The binder, a nanobody, covers a patch on the CUB domain of the zinc metalloproteinase nas-39 from Caenorhabditis elegans. The patch spans a short helix, adjoining strands and their loops, with hydrophobic side chains set among acidic ones. All structures and effects on binding described here are computed predictions, not measurements.

Target sequence: CGGRLTAESTPGHIYSHATFSDSKYGKNQDCSWIVRAKSPGRGVRIQFSTFNIESEEGCQYDYIEIYDGPEATLERLVGRFCGDTSPEVITSTGPELLLIMHTDNAEEEKGFVAEYREA

Starting binder sequence: QVQLQESGGGLVQPGGSLRLSCAASGFTFSKYVMSWVRQAPGEGREWVSGISSKGRRTDYADSVKGRFTIARDNVKNTLYLLMDSLKSDDTAVYYCAKLYGGSVRVGANFASSWGQGTQVTVSS

This is the structural model for those sequences.
């Protein structure tokens, strides 16, 4: 899981795991995706068409984090997400956006599908 | 349309107290993490405090920890900031913010919606 991706004018897709929809996501995963806009001066727009991550207030166990930029710093943290409600559409301010998925040793769910494009 | 309206700001002496309120409408308040962010004149925004959707988790900037209390009333759709032991350094416009997701602490510039702000001035 994870990798470096390029956002273009047509949508690309991130799946939480390779067997998405056939099985739940795996335990003890730490995945990161860096999405970079192809065109100079453009940012990255991401939205989720499917989102189902183990729900817990504070999202301490299983979660997605989205950062505005390529680094996972508190200053750049846009949000941490879990549950069955899709995050709102997020557009980066610079050319890169970072998506992190963390899962613990219990309680798997369906996972997510995200669409990304340059914006 | 999301609307956030802050109130309760004003002029207060050092050591005094204020209670800020933020009336929320246009979204399901109880589903969202909320925060307070402040901005002093000529400075960038500073994240002050955040509270989870059900109110079970809270966090505070070190500069206000022990003096400020964040609270919410999900029946009245209202976010609060109780400010005690105010210092001149607390002078700022205070903004109510609806966050994108479940983390109570995020970067100070990241919110899906912002209020208009309420001025708090602490001077002797």
């Amino acid at each position: 899981c994870g990798g470096r991706l390029t956002a273009e004018s047509t949508p690309g897709h991130i799946y939480s795991h390779a067997t998405f929809s056939d099985s739940k996501y795996g335990k003890n995963q730490d995945c990161s995706w860096i999405v970079r806009a192809k065109s100079p001066g453009r940012g990255v727009r991401i939205q989720f068409s499917t989102f189902n991550i183990e729900s817990e207030e504070g999202c301490q166990y299983d979660y997605i984090e989205i950062y505005d930029g390529p680094e996972a710093t508190l200053e750049r943290l846009v949000g941490r997400f879990c549950g069955d409600t899709s995050p709102e559409v997020i557009t980066s301010t610079g050319p890169e956006l970072l998506l992190i998925m963390h899962t613990d040793n219990a309680e798997e769910e369906k996972g997510f599908v995200a669409e990304y494009r340059e914006a | 349309q999301v609307q956030l309206q802050e109130s309760g700001g004003g002029l207060v002496q050092p050591g005094g107290s204020l209670r800020l309120s933020c009336a929320a409408s246009g979204f399901t308040f109880s589903k969202y993490v909320m925060s307070w962010v402040r901005q002093a004149p000529g400075e960038g925004r500073e994240w002050v405090s955040g509270i989870s959707s059900k109110g079970r988790r809270t966090d505070y900037a070190d500069s206000v920890k022990g003096r400020f209390t964040i609270a919410r009333d999900n029946v009245k759709n209202t976010l609060y900031l109780l400010m005690d032991s105010l210092k001149s350094d607390d002078t700022a416009v205070y903004y109510c913010a609806k966050l994108y997701g479940g983390s109570v602490r995020v970067g100070a510039n990241f919110a899906s919606s912002w209020g208009q702000g309420t001025q708090v001035t602490v001077s002797s």

Residues are numbered sequentially along each chain, without an antibody numbering scheme. At the start, the binder's CDR2 loop gathers around target Glu57, while its CDR3 loop reaches from the target's helix at Leu74, across the strand carrying Val78 and Phe81, to Glu88.

## Mutant 1: positions 106 and 110

With phenylalanine in place of Val106 and arginine in place of Phe110, both in CDR3, the mutant ranks worse than the start. Val106 originally rests on target Leu77, and Phe110 on target Asp68, Arg76, Leu77 and Val78. The mutant has no reliable predicted pose. Extra bulk at 106 or a charge among hydrophobic neighbours at 110 could be responsible.

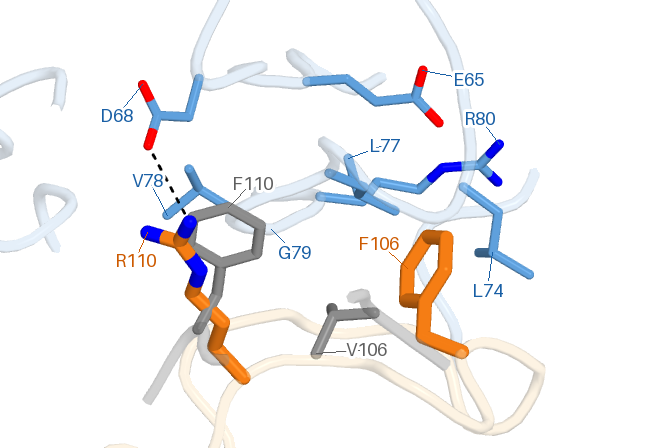
Phe106 and Arg110 near target Asp68, Leu74, Leu77 and Val78, with old side chains gray, new ones orange and target residues blue. Each close-up shows one of several predicted models, with close polar atoms joined by dashes; some don't hold up in repeat predictions, and the text doesn't count them.

## Mutant 2: positions 101 and 105

Aspartate in place of Gly101, together with glutamine in place of Arg105, also ranks worse than the start. In the original CDR3, Gly101 grazes target Arg80 and Phe81, and Arg105 leans on target Leu74. The new contacts are uncertain. Aspartate may suit this acidic target poorly, or the shorter glutamine may cover less of the leucine.

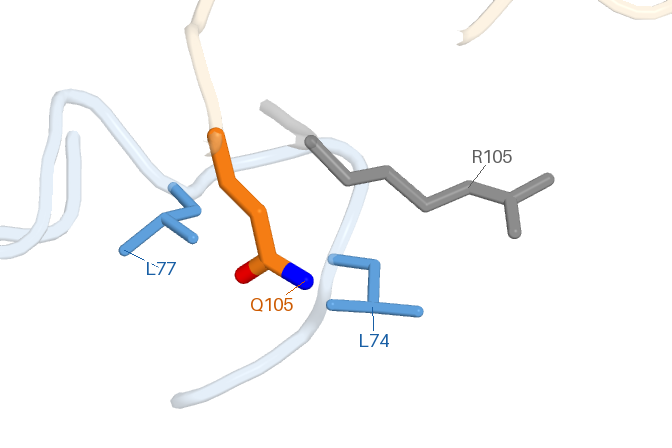
Glutamine in place of Arg105, beside target Leu74 and Leu77.

## Mutant 3: position 107

Valine in place of Gly107 ranks worse than the starting design. This CDR3 glycine forms backbone-to-backbone hydrogen bonds with target Leu74 and Leu77, which require the chains to approach closely. The mutant cannot be placed with confidence, but a branched side chain plausibly blocks that approach or distorts the loop.

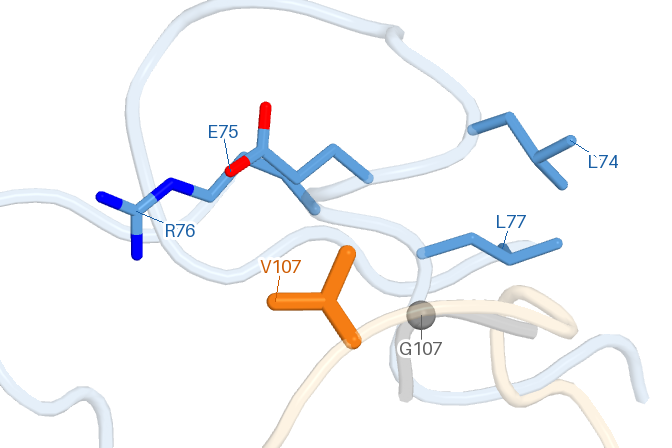
Valine in place of Gly107, overlaid on the earlier pose beside target Leu74 through Leu77.

## Mutant 4: position 99

Putting tyrosine in place of Leu99 in CDR3 gives a worse ranking than the start. The leucine only brushes target Glu88, and the mutant's pose is uncertain, so contacts do not explain the result. The larger ring might disturb the loop's own packing.

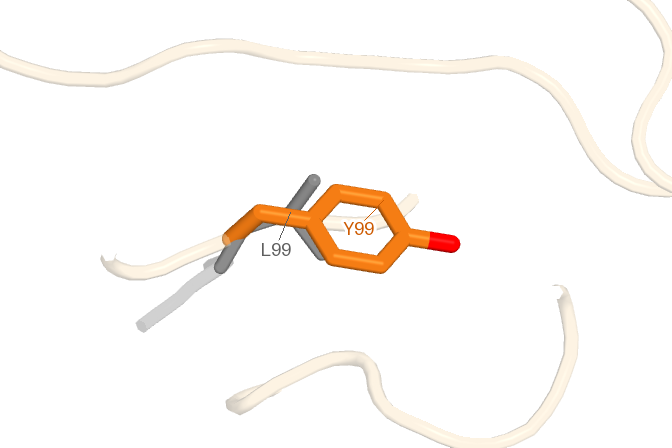
Tyrosine in place of Leu99, with no target residue near enough to draw.

## Mutant 5: position 55

In CDR2, arginine in place of Gly55 ranks worse, and the start remains the running best. The glycine's backbone hydrogen-bonds to target Glu57. A positive charge near that acid looks attractive, yet no dependable pose emerges. Glycine adopts backbone angles that other residues find costly, and this loop may rely on them.

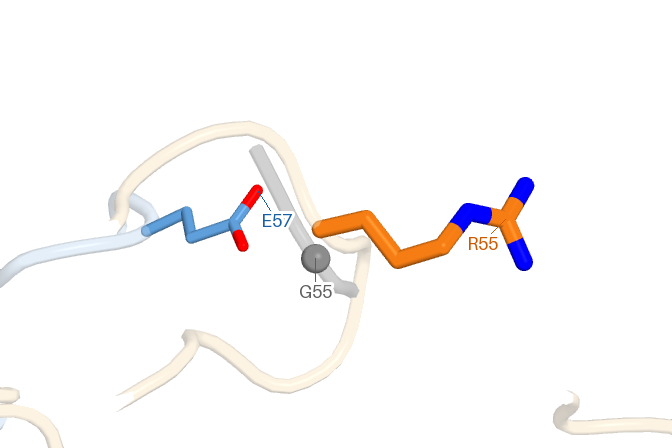
Arginine in place of Gly55, near target Glu57.

## Mutant 6: position 110

Tyrosine in place of Phe110 ranks better than the start and becomes the running best. The CDR3 ring still lies against target Asp68, Arg76, Leu77 and Val78, and it gains a hydrogen bond to Asp68. Tyrosine differs from phenylalanine only by a hydroxyl, so the likely benefit is a polar partner for the acid with the packing preserved.

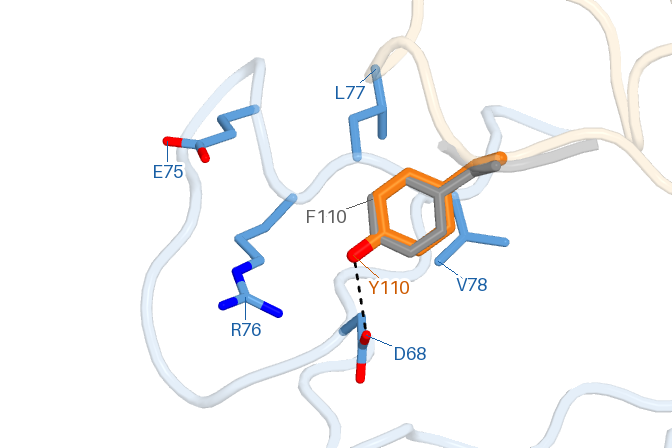
Tyrosine in place of Phe110, among target Asp68, Arg76, Leu77 and Val78.

## Mutant 7: positions 100 and 110

This mutant carries phenylalanine in place of Tyr100 and arginine in place of Tyr110, and it ranks far worse than the running best. Tyr100 covers target Val78, Phe81, Glu88 and Ile90, while Tyr110 supplies its packing and the bond to target Asp68. No trustworthy pose shows what replaces them. Losing a hydroxyl at one CDR3 site, a ring at the other, or both could account for the drop.

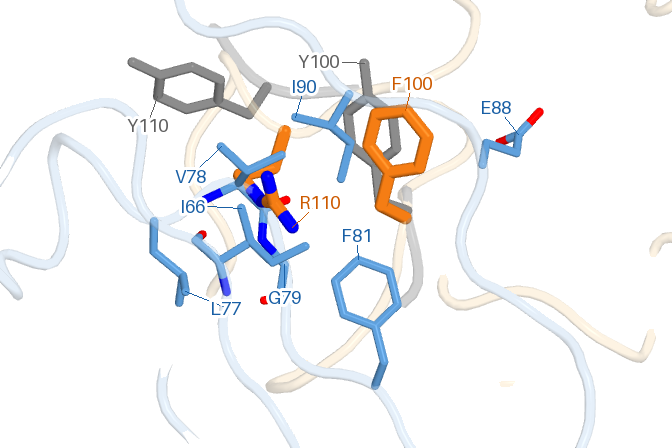
Phe100 and Arg110, overlaid on the earlier pose near target Leu77, Val78, Phe81, Glu88 and Ile90.

## Mutant 8: position 52

Glutamate in place of Ser52 ranks about level with the running best and is not kept. The CDR2 serine touches and hydrogen-bonds to target Glu57, whereas the glutamate makes no lasting target contact. Binder Arg57 now settles against Glu57, which may compensate. The serine's bond appears dispensable in this setting.

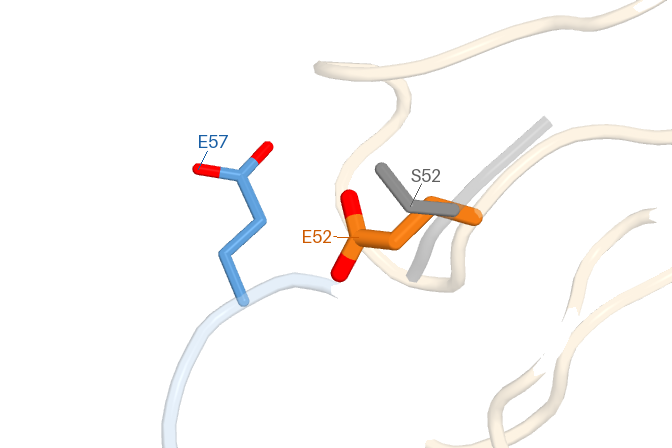
Glutamate in place of Ser52, near target Glu57.

## Mutant 9: positions 100 and 112

Pairing phenylalanine in place of Tyr100 with threonine in place of Ser112 ranks far worse than the running best. Both original CDR3 residues meet target Glu88, the tyrosine by packing and the serine by a hydrogen bond. The mutant's placement is unreliable, but the missing hydroxyl or the added methyl may upset that shared site. Phe100 recurs from mutant 7, again with a partner, so its own cost is unknown.

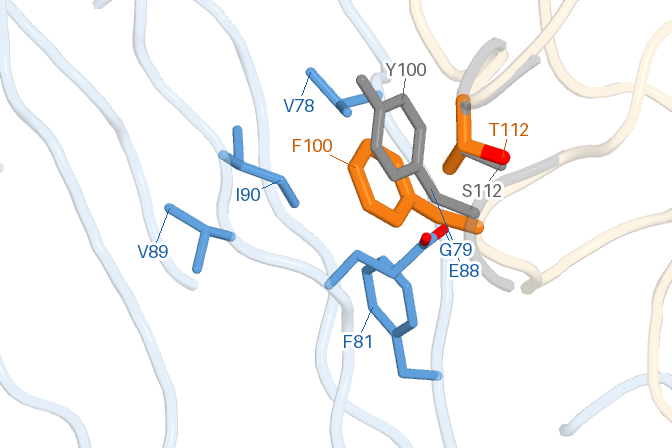
Phe100 and Thr112, overlaid on the earlier pose near target Val78, Phe81, Glu88 and Ile90.

## Mutant 10: positions 103 and 110

With tyrosine in place of Ser103 and arginine in place of Tyr110, the design ranks far worse than the running best. Ser103 in CDR3 lies against target Arg80, and Tyr110 spans target Asp68 and its hydrophobic neighbours. The new contacts cannot be trusted. Arg110 has now appeared in three losing pairs, suggesting that charge cannot substitute for the ring, although bulk at 103 may also hurt.

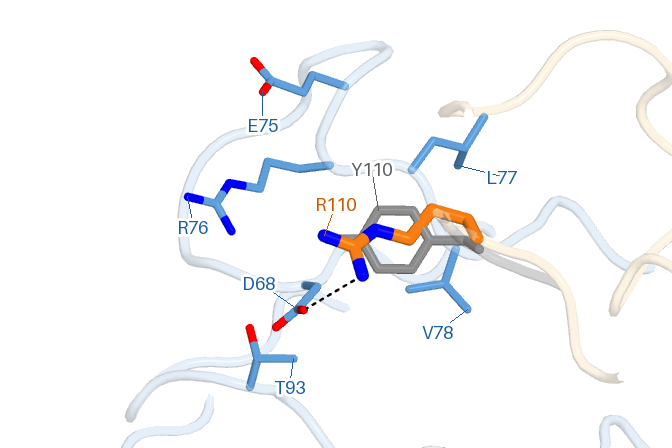
Arginine in place of Tyr110, near target Asp68, Arg76, Leu77 and Val78.

## Mutant 11: positions 98 and 107

Histidine in place of Lys98 and methionine in place of Gly107 together rank far worse than the running best. In CDR3, Lys98 forms a salt bridge with target Glu88, and Gly107 bonds to the backbone at the target's helix. Histidine is shorter and mostly uncharged, while methionine adds bulk where valine already fared poorly. With no firm pose, either remains a plausible cause.

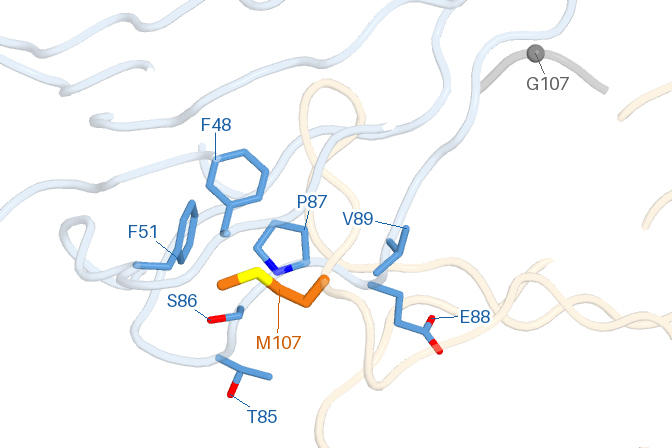
Methionine in place of Gly107, overlaid on the earlier pose, with target Phe48, Phe51 and Thr85 through Val89 drawn.

## Mutant 12: position 102

Glutamine in place of Gly102 ranks far better, and it joins Tyr110 in the running best. This CDR3 position keeps its backbone-to-backbone hydrogen bond with target Arg80, and the new side chain reaches target Gly58 and Cys59. Binder Ser103 loses its packing against Arg80, but covering more of the target's loop apparently outweighs that. Unlike Gly107, this glycine seems to have room beside it for a side chain.

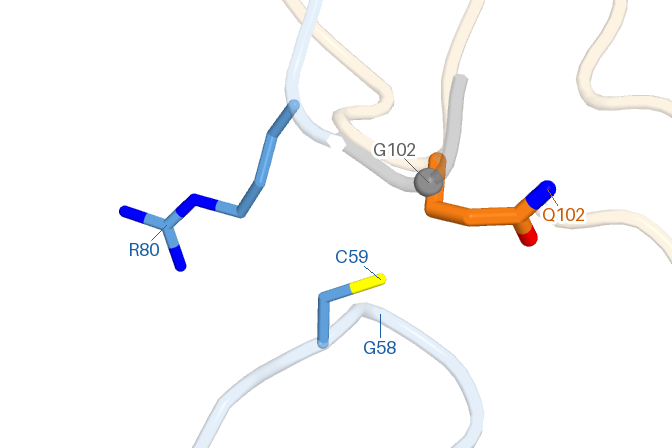
Glutamine in place of Gly102, with target Gly58, Cys59 and Arg80.

## Mutant 13: positions 100 and 110

Glutamate in place of Tyr100, combined with tryptophan in place of Tyr110, ranks far worse than the new running best. Both CDR3 tyrosines touch target Val78, and their replacements have no dependable pose. Glutamate would bring a negative charge to a mostly hydrophobic site beside target Glu88. Tryptophan may be too large or miss the bond to target Asp68. The two effects cannot be separated.

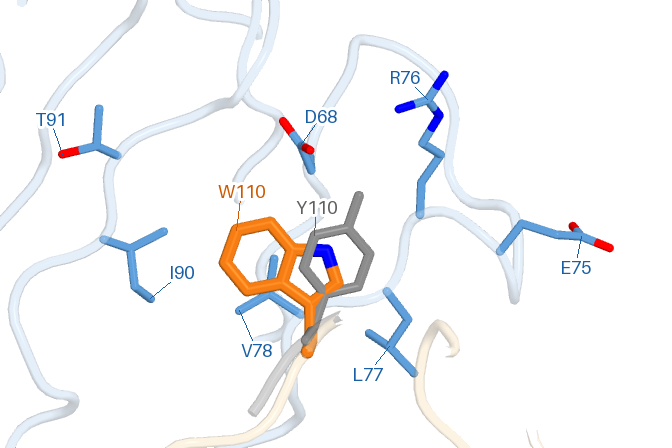
Tryptophan in place of Tyr110, near target Asp68, Arg76, Leu77 and Val78.

## Mutant 14: positions 103 and 104

Threonine in place of Ser103 and proline in place of Val104 rank better than the running best, and both are carried forward. Ser103 only skims target Leu77 and Arg80, whereas Thr103 sits against target Gly58 and Arg80. Neither residue at 104 holds a steady target contact, though proline may stiffen CDR3.

The neighbours shift too. Binder Gln102 leaves target Gly58 and hydrogen-bonds to the backbone of target Cys82. Binder Arg57 gains packing against target Glu57 and Gly58, while binder Lys54 loses its packing against Glu57. The gain may reflect this wider adjustment, and it belongs to the pair.

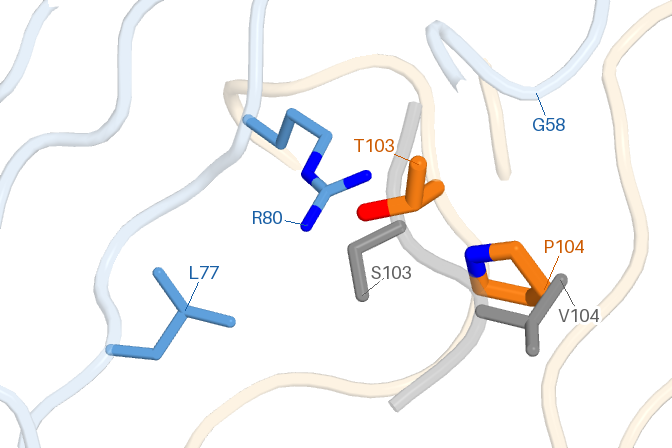
Thr103 and Pro104, with target Gly58, Leu77 and Arg80.

## Mutant 15: positions 56 and 107

With lysine in place of Arg56 and leucine in place of Gly107, the mutant ranks far worse than the running best. Arg56 in CDR2 lies against target Glu57 in a salt bridge, and Gly107 bonds to target Leu74 and Leu77. No convincing pose results. Crowding by leucine would fit the other replacements at 107, but lysine, which keeps the charge with a different hydrogen-bonding geometry, may contribute.

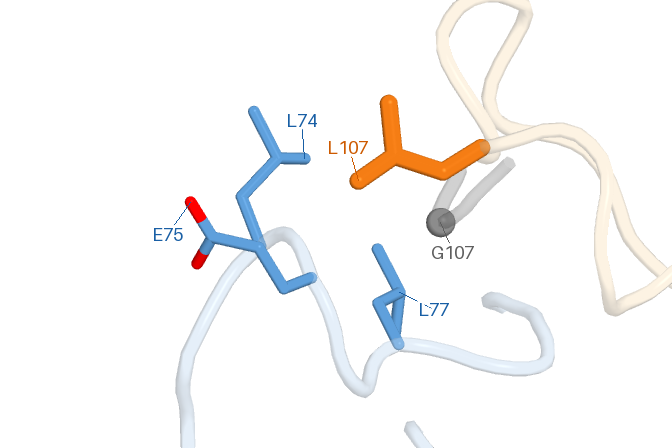
Leucine in place of Gly107, near target Leu74, Glu75 and Leu77.

## What the target favors

The best design overall is mutant 14, which carries Gln102, Thr103, Pro104 and Tyr110. It ranks far better than the start, and its interface is predicted with confidence.

Final binder sequence: QVQLQESGGGLVQPGGSLRLSCAASGFTFSKYVMSWVRQAPGEGREWVSGISSKGRRTDYADSVKGRFTIARDNVKNTLYLLMDSLKSDDTAVYYCAKLYGQTPRVGANYASSWGQGTQVTVSS

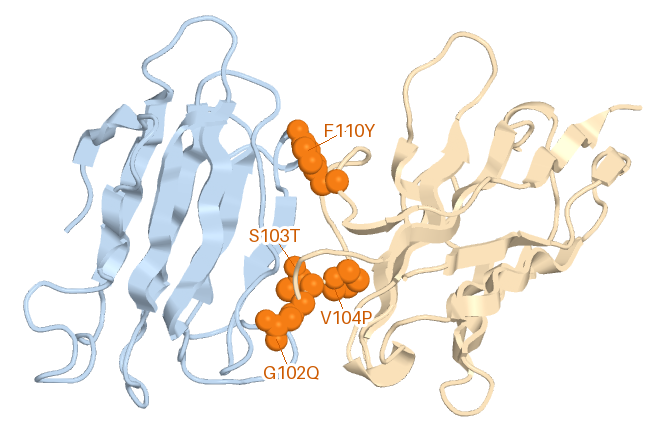
The whole final complex, with the target pale blue, the binder pale orange and side chains that differ from the start as orange spheres.

The predictions favor a CDR3 that lays two tyrosines on the target's hydrophobic patch: Tyr100 over Val78, Phe81 and Ile90, and Tyr110 over Leu77 and Val78 with a hydrogen bond to Asp68. They favor glutamine at 102, reaching target Cys59 and Cys82, followed by threonine and proline as a pair. At the target's helix they favor glycine at 107 for backbone bonding, with binder Arg105 and Val106 covering the nearby leucines. The target's glutamates take positive or polar partners: binder Arg56 for Glu57, and binder Lys98 and Ser112 for Glu88. Binder position 52 appears more forgiving.

The clearest changes to avoid, each predicted to hurt alone, are valine at 107, arginine at 55 and tyrosine at 99. Methionine or leucine at 107, arginine or tryptophan at 110, and phenylalanine or glutamate at 100 also look unfavorable, though that evidence comes only from paired changes.